Substitutions in a minibinder against an anti-sigma factor antagonist

The target is an anti-sigma factor antagonist from Micrococcales, possibly one domain of a larger protein. Its site is a mostly helical surface, with hydrophobic side chains among polar and charged ones.

Target sequence: MEIETDLRPDAAVLRPTGRLTMATATELRTRVDETVAAGHKVVVLDLADTTFMDSSGLGALVGGLRATREVGGDLRIARPGPQILTVLQLTTMDRVLRPYDTVEDALRGS

Starting binder, 75 residues: SLKRERIRARVEKHAAKHKAILADLKKKHPDKPATLDDAEKALDVANEYLAETAEDEDEVDEFFAKFVKKLRALN

In silico complex, binder last:
Amino acid sequence: MEIETDLRPDAAVLRPTGRLTMATATELRTRVDETVAAGHKVVVLDLADTTFMDSSGLGALVGGLRATREVGGDLRIARPGPQILTVLQLTTMDRVLRPYDTVEDALRGS
Amino acid sequence: SLKRERIRARVEKHAAKHKAILADLKKKHPDKPATLDDAEKALDVANEYLAETAEDEDEVDEFFAKFVKKLRALN
Repeated sequence: MEIETDLRPDAAVLRPTGRLTMATATELRTRVDETVAAGHKVVVLDLADTTFMDSSGLGALVGGLRATREVGGDLRIARPGPQILTVLQLTTMDRVLRPYDTVEDALRGS
Repeated sequence: SLKRERIRARVEKHAAKHKAILADLKKKHPDKPATLDDAEKALDVANEYLAETAEDEDEVDEFFAKFVKKLRALN
């Protein structure tokens, strides 16, 4: 899975391309863990190029959220497409993984 | 602890209701995308998060009430 990466002081933007399913969800979660270990406590997942997410993908997002919060950071979602937004809404996880309209809004947290 | 066990039991009770509602939704919308086919597993992910992180049973009840509201928005 291609994951475009933009590193900033104390933050990072990860933009995965394609589908977040079992194997690719694991790959994304590993990238989040590596990003946190490198000191980027706030991780923004830019989902503009992510076309689909299943329960494995949601599990990776929730796991990443917990990992970032464990070190005092956060994991935030930007630009989810309709299918991903449906998954978040169906599970009420949009309360926990708030969808931001832009990457810059997600970076600010507001 | 007994508090954490009560919270998990409350989540499990709501989870059964979630699955019943989801089964109805799948029946009424057989043309929906694969999202509904995986939705029970996705609810399991969300409910496990709630079971681990909720402070009390009232938070669990509020989460479930919002699930019903969100379901209406997806119709």

The binder's second helix runs from Asp38, beside target Ser55, to Tyr49 and Glu52, beside target Arg66. Its third helix lies along the target stretch from Gln89 to Arg95. All structures and binding effects here are computed, and however believable, none is measured.

Each variant is made from the parent, the best design so far, and compared with it. Substitutions are always in the binder, and target residues are marked as such.

1. Q: Is the Lys41→Gln, Leu43→Met, Leu71→Ile variant predicted to be a stronger binder? A: No, a much weaker one. In the parent, Leu43 rests on target Thr91, while Lys41 and Leu71 only graze target Ser55 and Leu90, respectively. The variant cannot be placed reliably, and no single substitution can be blamed.

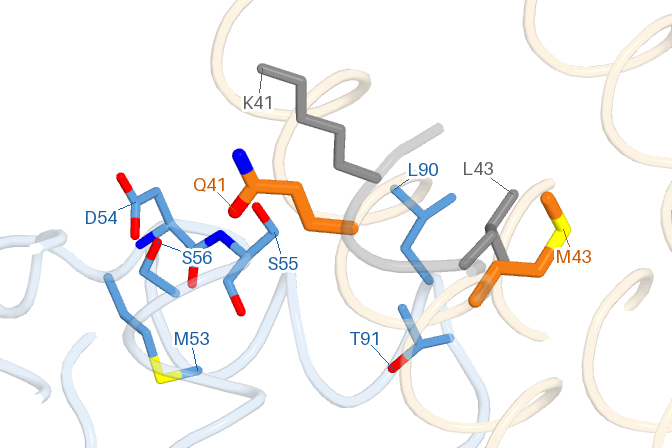
Leu43→Met and Lys41→Gln are overlaid on the parent's pose near target Ser55 and Thr91, with old side chains gray, new ones orange and target residues blue. In every panel, a dashed line is a polar contact in that particular model; the text follows the consensus of the predictions, so the two can differ.

2. Q: Which way does predicted affinity move with Lys41→Gly, Val45→Ile and Ala46→Met? A: Sharply downward. Parent Val45 fits against target Leu58, Gly59 and Val62, and Ala46 against target Met93. No dependable complex emerges. Larger side chains may crowd this patch, or glycine may loosen the helix.

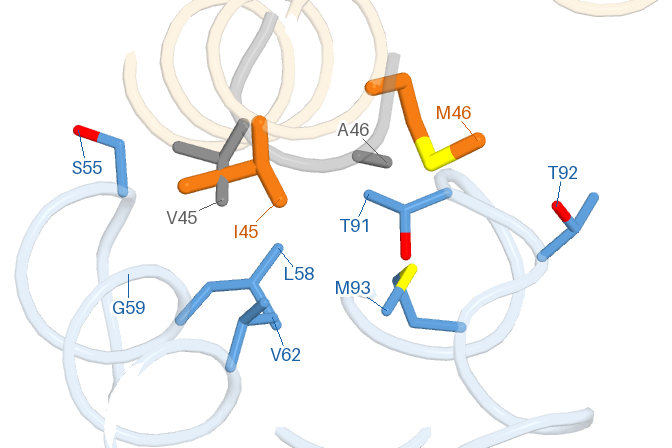
Val45→Ile and Ala46→Met are shown with target Leu58, Gly59, Val62 and Met93.

3. Q: If Lys41→Leu were made alone, would you expect a stronger or weaker binder? A: Far weaker, by prediction, with no trustworthy pose. Lys41 scarcely reaches target Ser55, so its contacts do not explain the loss. The result also makes losing this lysine a suspect in both earlier variants.

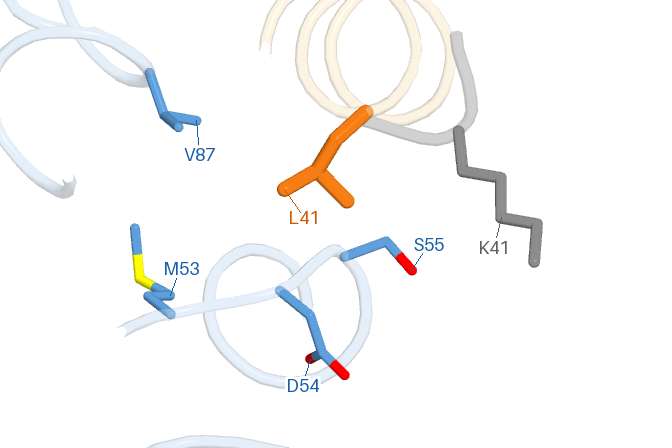
Lys41→Leu is shown near target Met53, Asp54, Ser55 and Val87.

4. Q: Is modelled binding enhanced by Phe67→Thr? A: Yes, greatly. On the third helix, the phenylalanine only brushes target Leu90 and Thr92, whereas threonine hydrogen-bonds to that Thr92. Binder Phe63 gains packing against target Val96, and Leu71 replaces Leu74 against target Leu90, though Lys70 loses its salt bridge to target Asp94. A smaller side chain may let the helix seat better. This variant becomes the parent.

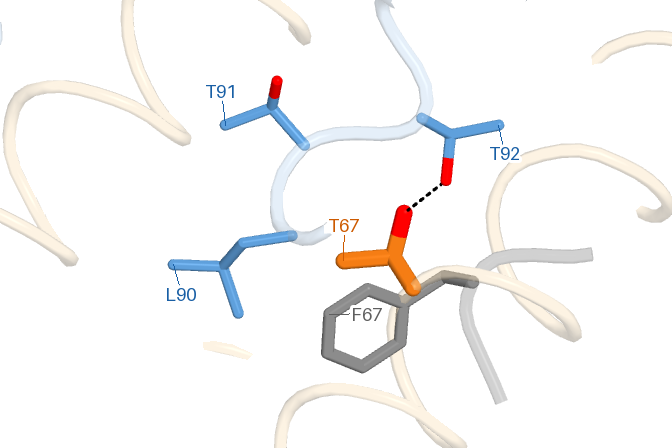
Phe67→Thr is shown with target Leu90, Thr91 and Thr92.

5. Q: Compared with the parent, does the Asp38→Asn, Tyr49→Thr version have improved predicted binding? A: No, it declines steeply, and the pose becomes uncertain. Parent Asp38 hydrogen-bonds to target Ser55. Tyr49 spreads over target Val62, Leu65, Arg66, Met93 and Val96 and hydrogen-bonds to target Arg69. Threonine probably cannot cover that surface, although the asparagine may contribute too.

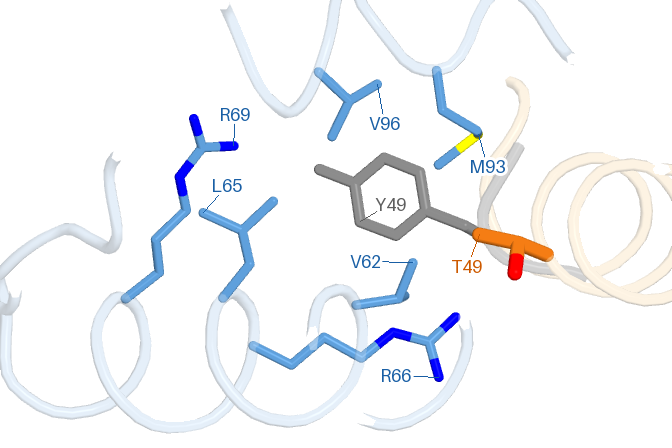
Tyr49→Thr is shown with target Val62, Leu65, Arg66, Arg69, Met93 and Val96.

6. Q: Is the Leu71→Tyr variant a stronger binder in the model? A: No, it is much weaker. Like leucine, the tyrosine lies against target Leu90, and it adds a hydrogen bond to that residue's backbone. Binder Lys70 leaves target Leu90 but regains its bridge to target Asp94. These contacts offer no clear reason for the drop.

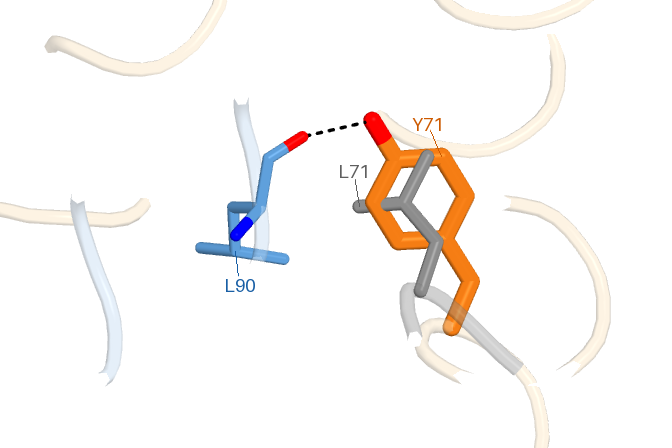
Leu71→Tyr is shown beside target Leu90, with the parent overlaid on the variant's pose.

7. Q: Where does computed affinity go with Lys41→Tyr, Ala42→Leu and Leu71→Pro? A: Far downward. Parent Ala42 sits against target Ser55 and Leu71 against target Leu90, but the variant has no reliable placement. Proline tends to break helices, and Lys41 is again replaced, so several causes are plausible.

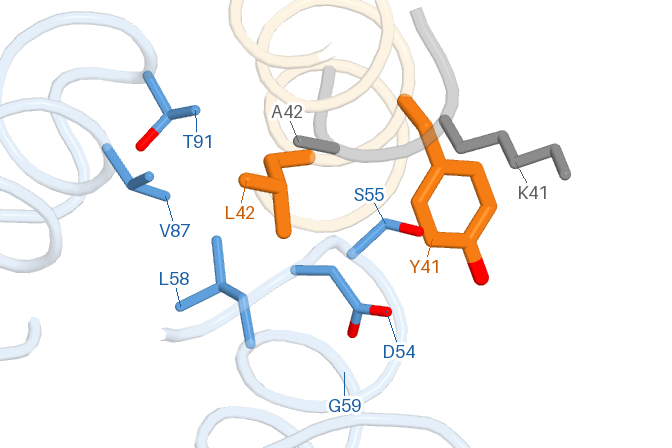
Ala42→Leu and Lys41→Tyr are shown near target Asp54, Ser55, Leu58 and Val87.

8. Q: With Leu43→Tyr, Leu71→Lys and Leu74→Lys, would you call the modelled binder stronger or weaker? A: Much weaker, with no convincing pose. The parent's three leucines face target Leu90 and Thr91, Leu74 only loosely. Two charges and a bulky ring may suit this largely nonpolar patch poorly.

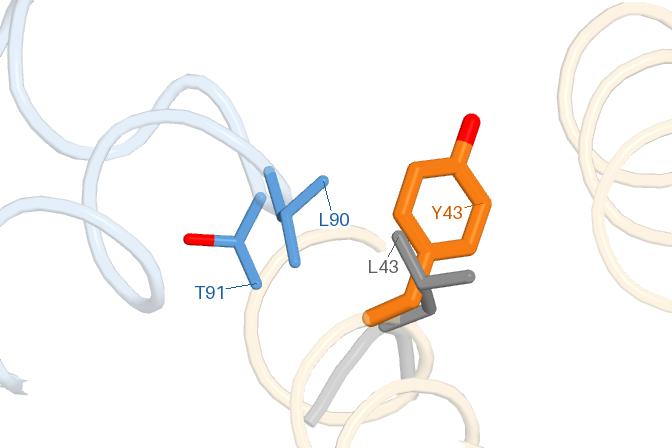
Leu43→Tyr is shown with target Leu90 and Thr91.

9. Q: Do Lys41→Leu and Val45→Trp enhance predicted binding? A: No, it is greatly diminished, and the complex is uncertain. Tryptophan may be too large for valine's place against target Leu58, Gly59 and Val62. However, Lys41→Leu is damaging alone in variant 3, so the ring's own effect is unknown.

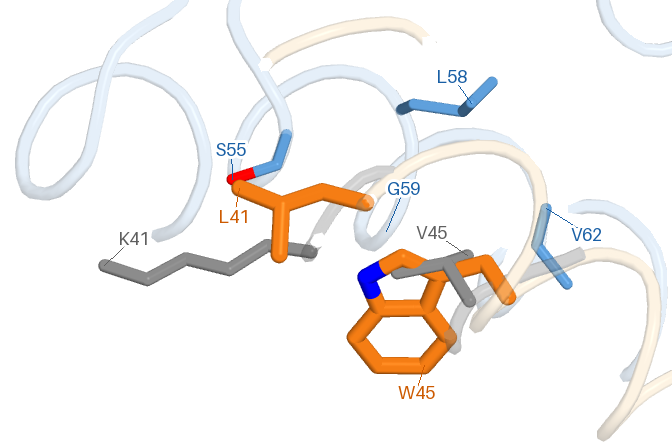
Val45→Trp and Lys41→Leu are shown with target Ser55, Leu58, Gly59 and Val62.

10. Q: Against the parent, do Ala39→Leu, Glu48→Asp and Phe63→Val improve computed binding? A: Yes, it improves. Leu39 packs against target Leu90, which alanine hardly reaches. Val63 keeps the contacts with target Thr92 and Arg95 but gives up target Val96, and Glu59 replaces Glu62 as the binder's salt-bridge partner for that arginine. Position 48 has no lasting contact either way. The added hydrophobic packing may help, but it is not isolated. All three substitutions carry forward.

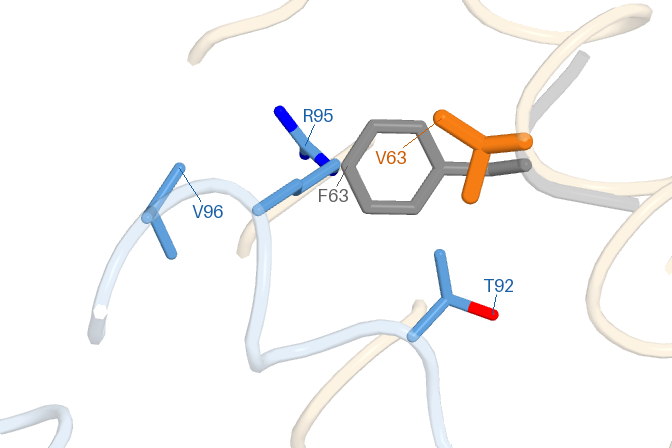
Phe63→Val is shown with target Thr92, Arg95 and Val96.

11. Q: Is the Leu39→Val, Val63→Asp, Leu74→Ile variant expected to bind more strongly? A: No, far more weakly. The binder shifts, taking position 39 from target Leu90 to target Val96. Position 63 loses its hold on target Thr92 and Arg95, and position 74 on target Leu90. Together, the parent's nonpolar contacts may keep the helices in register.

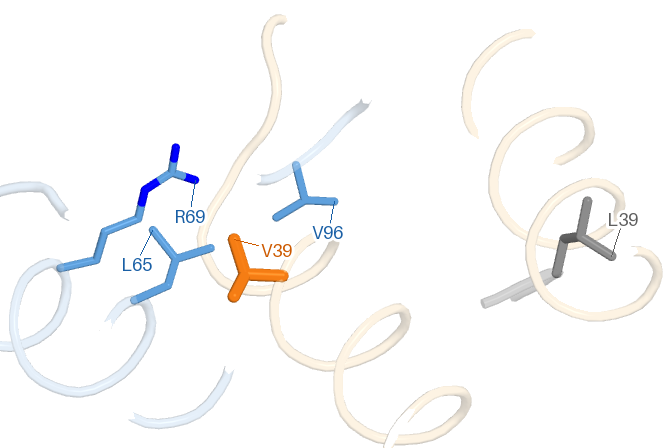
Leu39→Val is shown with target Leu65, Arg69 and Val96, the parent overlaid on the variant's pose.

12. Q: In which direction does Ala42→Arg move predicted affinity? A: Neither; it stays about level. Arginine keeps alanine's contact with target Ser55 and extends to target Asp54, Leu58 and Val87. There seems to be room for a long, flexible side chain, but the extra contact brings no clear benefit, and the parent stays.

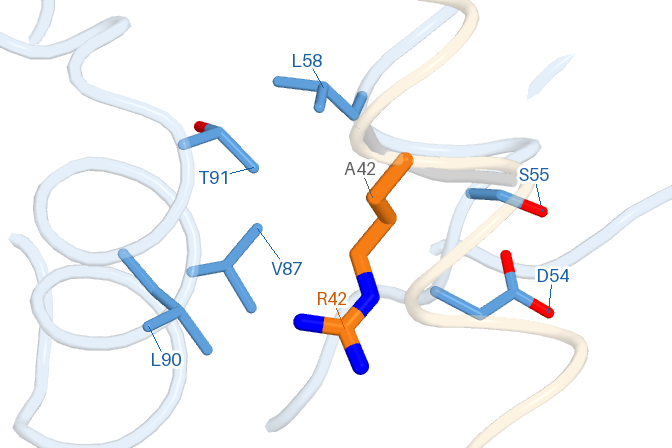
Ala42→Arg is shown with target Asp54, Ser55, Leu58 and Val87.

13. Q: If Thr67→Phe were made, would the prediction be stronger or weaker binding? A: Weaker. The restored ring leans on target Thr91 and Thr92, and threonine's hydrogen bond to the latter disappears, although binder Lys70 supplies one. As in variant 4, a bulky side chain appears to suit this spot less well.

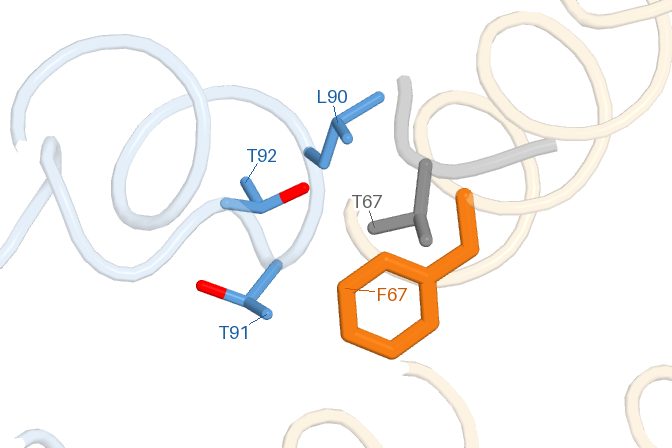
Thr67→Phe is shown with target Leu90, Thr91 and Thr92.

14. Q: Is computed binding enhanced by Leu39→Gly and Tyr49→Arg? A: No, it is severely diminished, leaving no credible pose. Glycine removes the side chain that meets target Leu90. Arginine would put a positive charge near target Arg66, where tyrosine covers target Val62, Leu65, Met93 and Val96. Either change could be responsible.

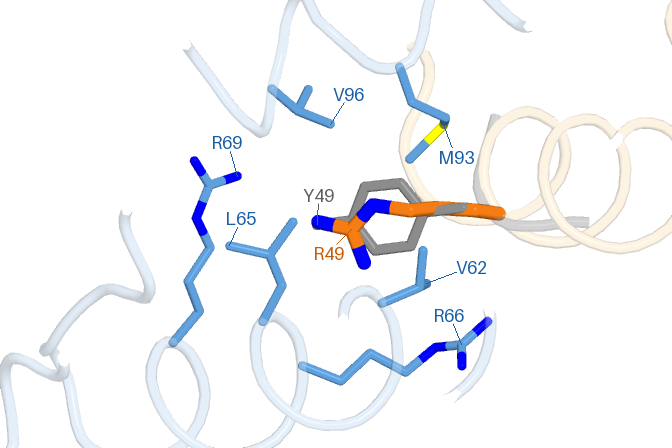
Tyr49→Arg is overlaid on the parent's pose near target Val62, Arg66, Arg69 and Met93.

15. Q: Relative to the parent, does the Pro33→Val, Phe64→Ser version have improved modelled binding? A: Yes, it does. Neither position makes a persistent target contact before or after, so the contacts do not explain the gain. An effect on the binder's own helices is possible. This variant becomes the parent.

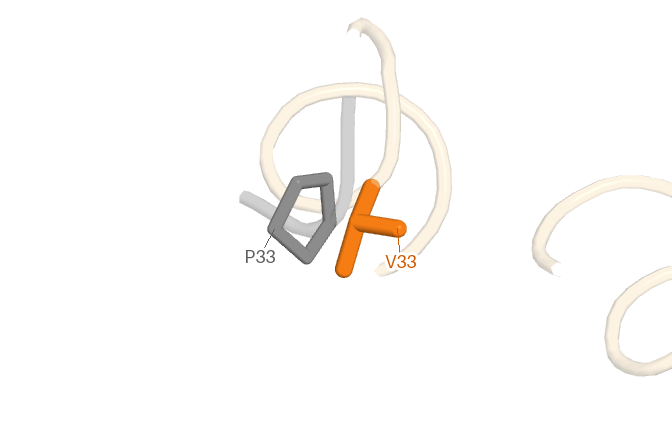
Pro33→Val is shown with no target residue close enough to draw.

16. Q: Do Leu39→Phe, Ala42→Gln and Leu50→Glu make a stronger predicted binder? A: No, a weaker one. Phe39 still meets target Leu90, Gln42 reaches beyond target Ser55 to target Leu58 and Val87, and Glu50 turns a glancing contact with target Arg95 into a salt bridge. Binder Lys70 loses its bridge to target Asp94, but that also happens in variant 4, so the cause is unclear.

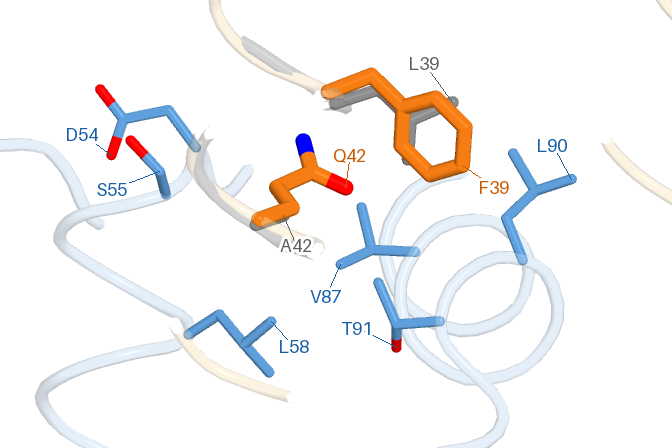
Ala42→Gln and Leu39→Phe are shown with target Ser55, Leu58, Val87 and Leu90.

17. Q: Which way does expected affinity move with Val63→Trp and Lys70→Met? A: Downward. Trp63 still touches target Thr92 and Arg95. Met70 keeps lysine's packing against target Gln89 and Leu90 but loses both the hydrogen bond to that glutamine's backbone and the bridge to target Asp94. Binder Glu59 also parts from target Arg95. Lost polar contacts, added bulk or both may matter.

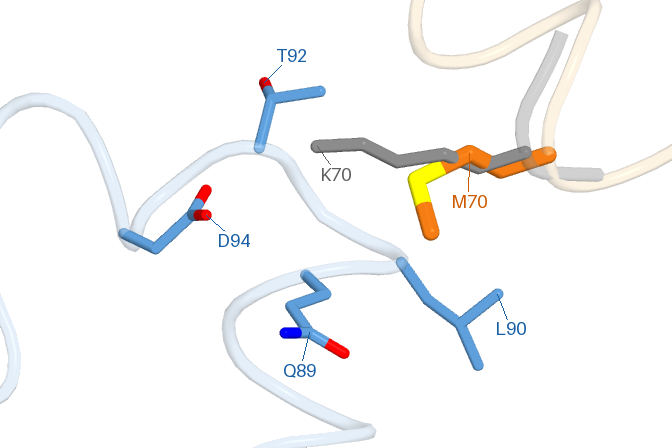
Lys70→Met is shown with target Gln89, Leu90, Thr92 and Asp94.

18. Q: Would you expect Thr67→Val to give a stronger or weaker binder? A: Neither; the prediction is comparable to before. Valine only skims target Leu90, Thr91 and Thr92, and threonine's hydrogen bonds to the last are gone. Since the two residues share a shape, compactness probably matters more here than hydrogen bonding. The parent keeps Thr67.

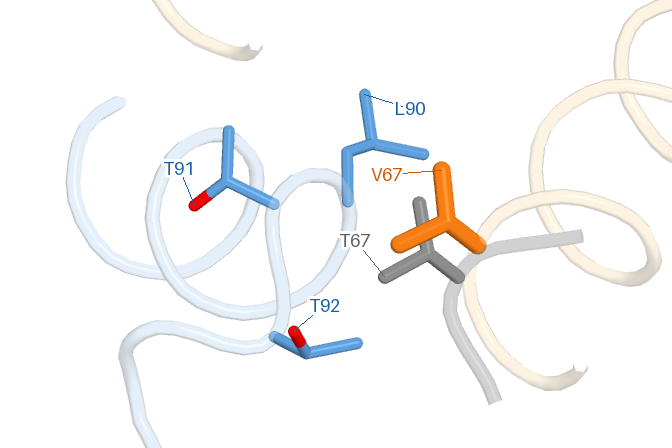
Thr67→Val is shown with target Leu90, Thr91 and Thr92.

19. Q: Compared with the parent, is predicted binding improved by Leu43→Asn, Val63→His and Lys66→Ser? A: No, it is on a par. Position 43 loosens against target Thr91, while His63 hydrogen-bonds to that residue's backbone. Positions 63 and 66 both stay against target Thr92, with Ser66 adding a hydrogen bond. These gains may offset the lost salt bridges to target Asp94 and Arg95. The parent is retained.

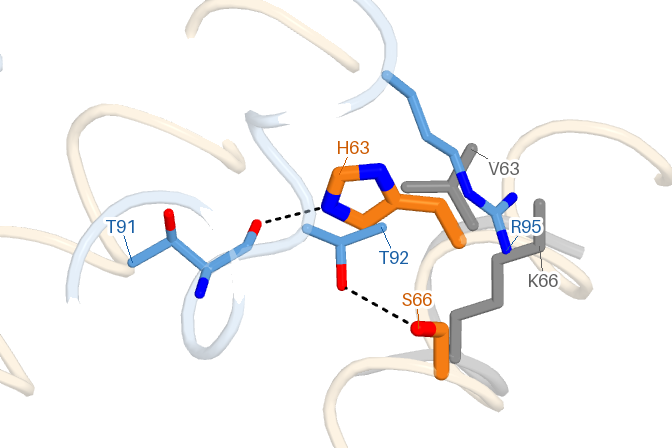
Val63→His and Lys66→Ser are shown with target Thr91, Thr92 and Arg95.

The best design overall is variant 15, predicted to bind far better than the start and modelled with a confident interface. It carries Pro33→Val, Ala39→Leu, Glu48→Asp, Phe63→Val, Phe64→Ser and Phe67→Thr.

Final sequence: SLKRERIRARVEKHAAKHKAILADLKKKHPDKVATLDDLEKALDVANDYLAETAEDEDEVDEVSAKTVKKLRALN

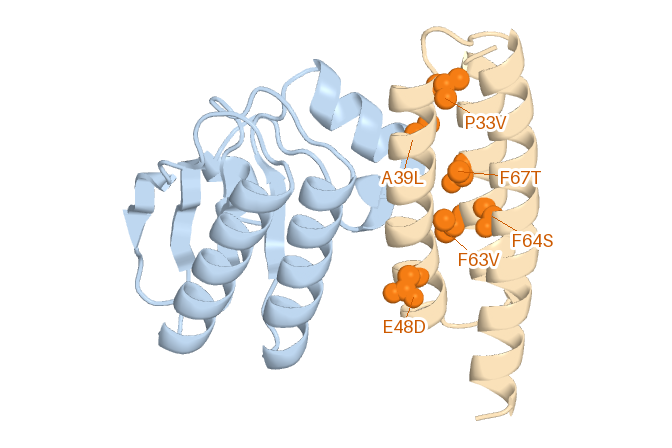
The final complex is shown with the target pale blue, the binder pale orange and side chains that differ from the start as orange spheres.

The predictions favor two helices sharing a hydrophobic face with polar edges. On the second helix, Val45 and Ala46 fit against target Leu58, Gly59, Val62 and Met93, and the broad ring of Tyr49 covers the patch around target Leu65 and Val96. Leucines at 39 and 43, joined by Leu74 from the third helix, cover target Leu90 and Thr91. At the edges, Asp38 hydrogen-bonds to target Ser55 and Glu52 pairs with target Arg66. These preferences rest on modelled contacts and combined substitutions, so their individual weights are uncertain.

On the third helix, the clearest predicted preference is a compact threonine or valine at 67, opposite target Thr92. Val63 packs nearby, while Glu59 and Lys70 pair with target Arg95 and Asp94, though these bridges appear replaceable.

The predictions also favor keeping Lys41, despite its slight contact. Single substitutions argue against leucine at 41, phenylalanine at 67 and tyrosine at 71. More tentatively, the combined ones argue against enlarging 45 and 46, removing the ring at 49, placing charges over target Leu90, and putting glycine or proline within the contacting helices.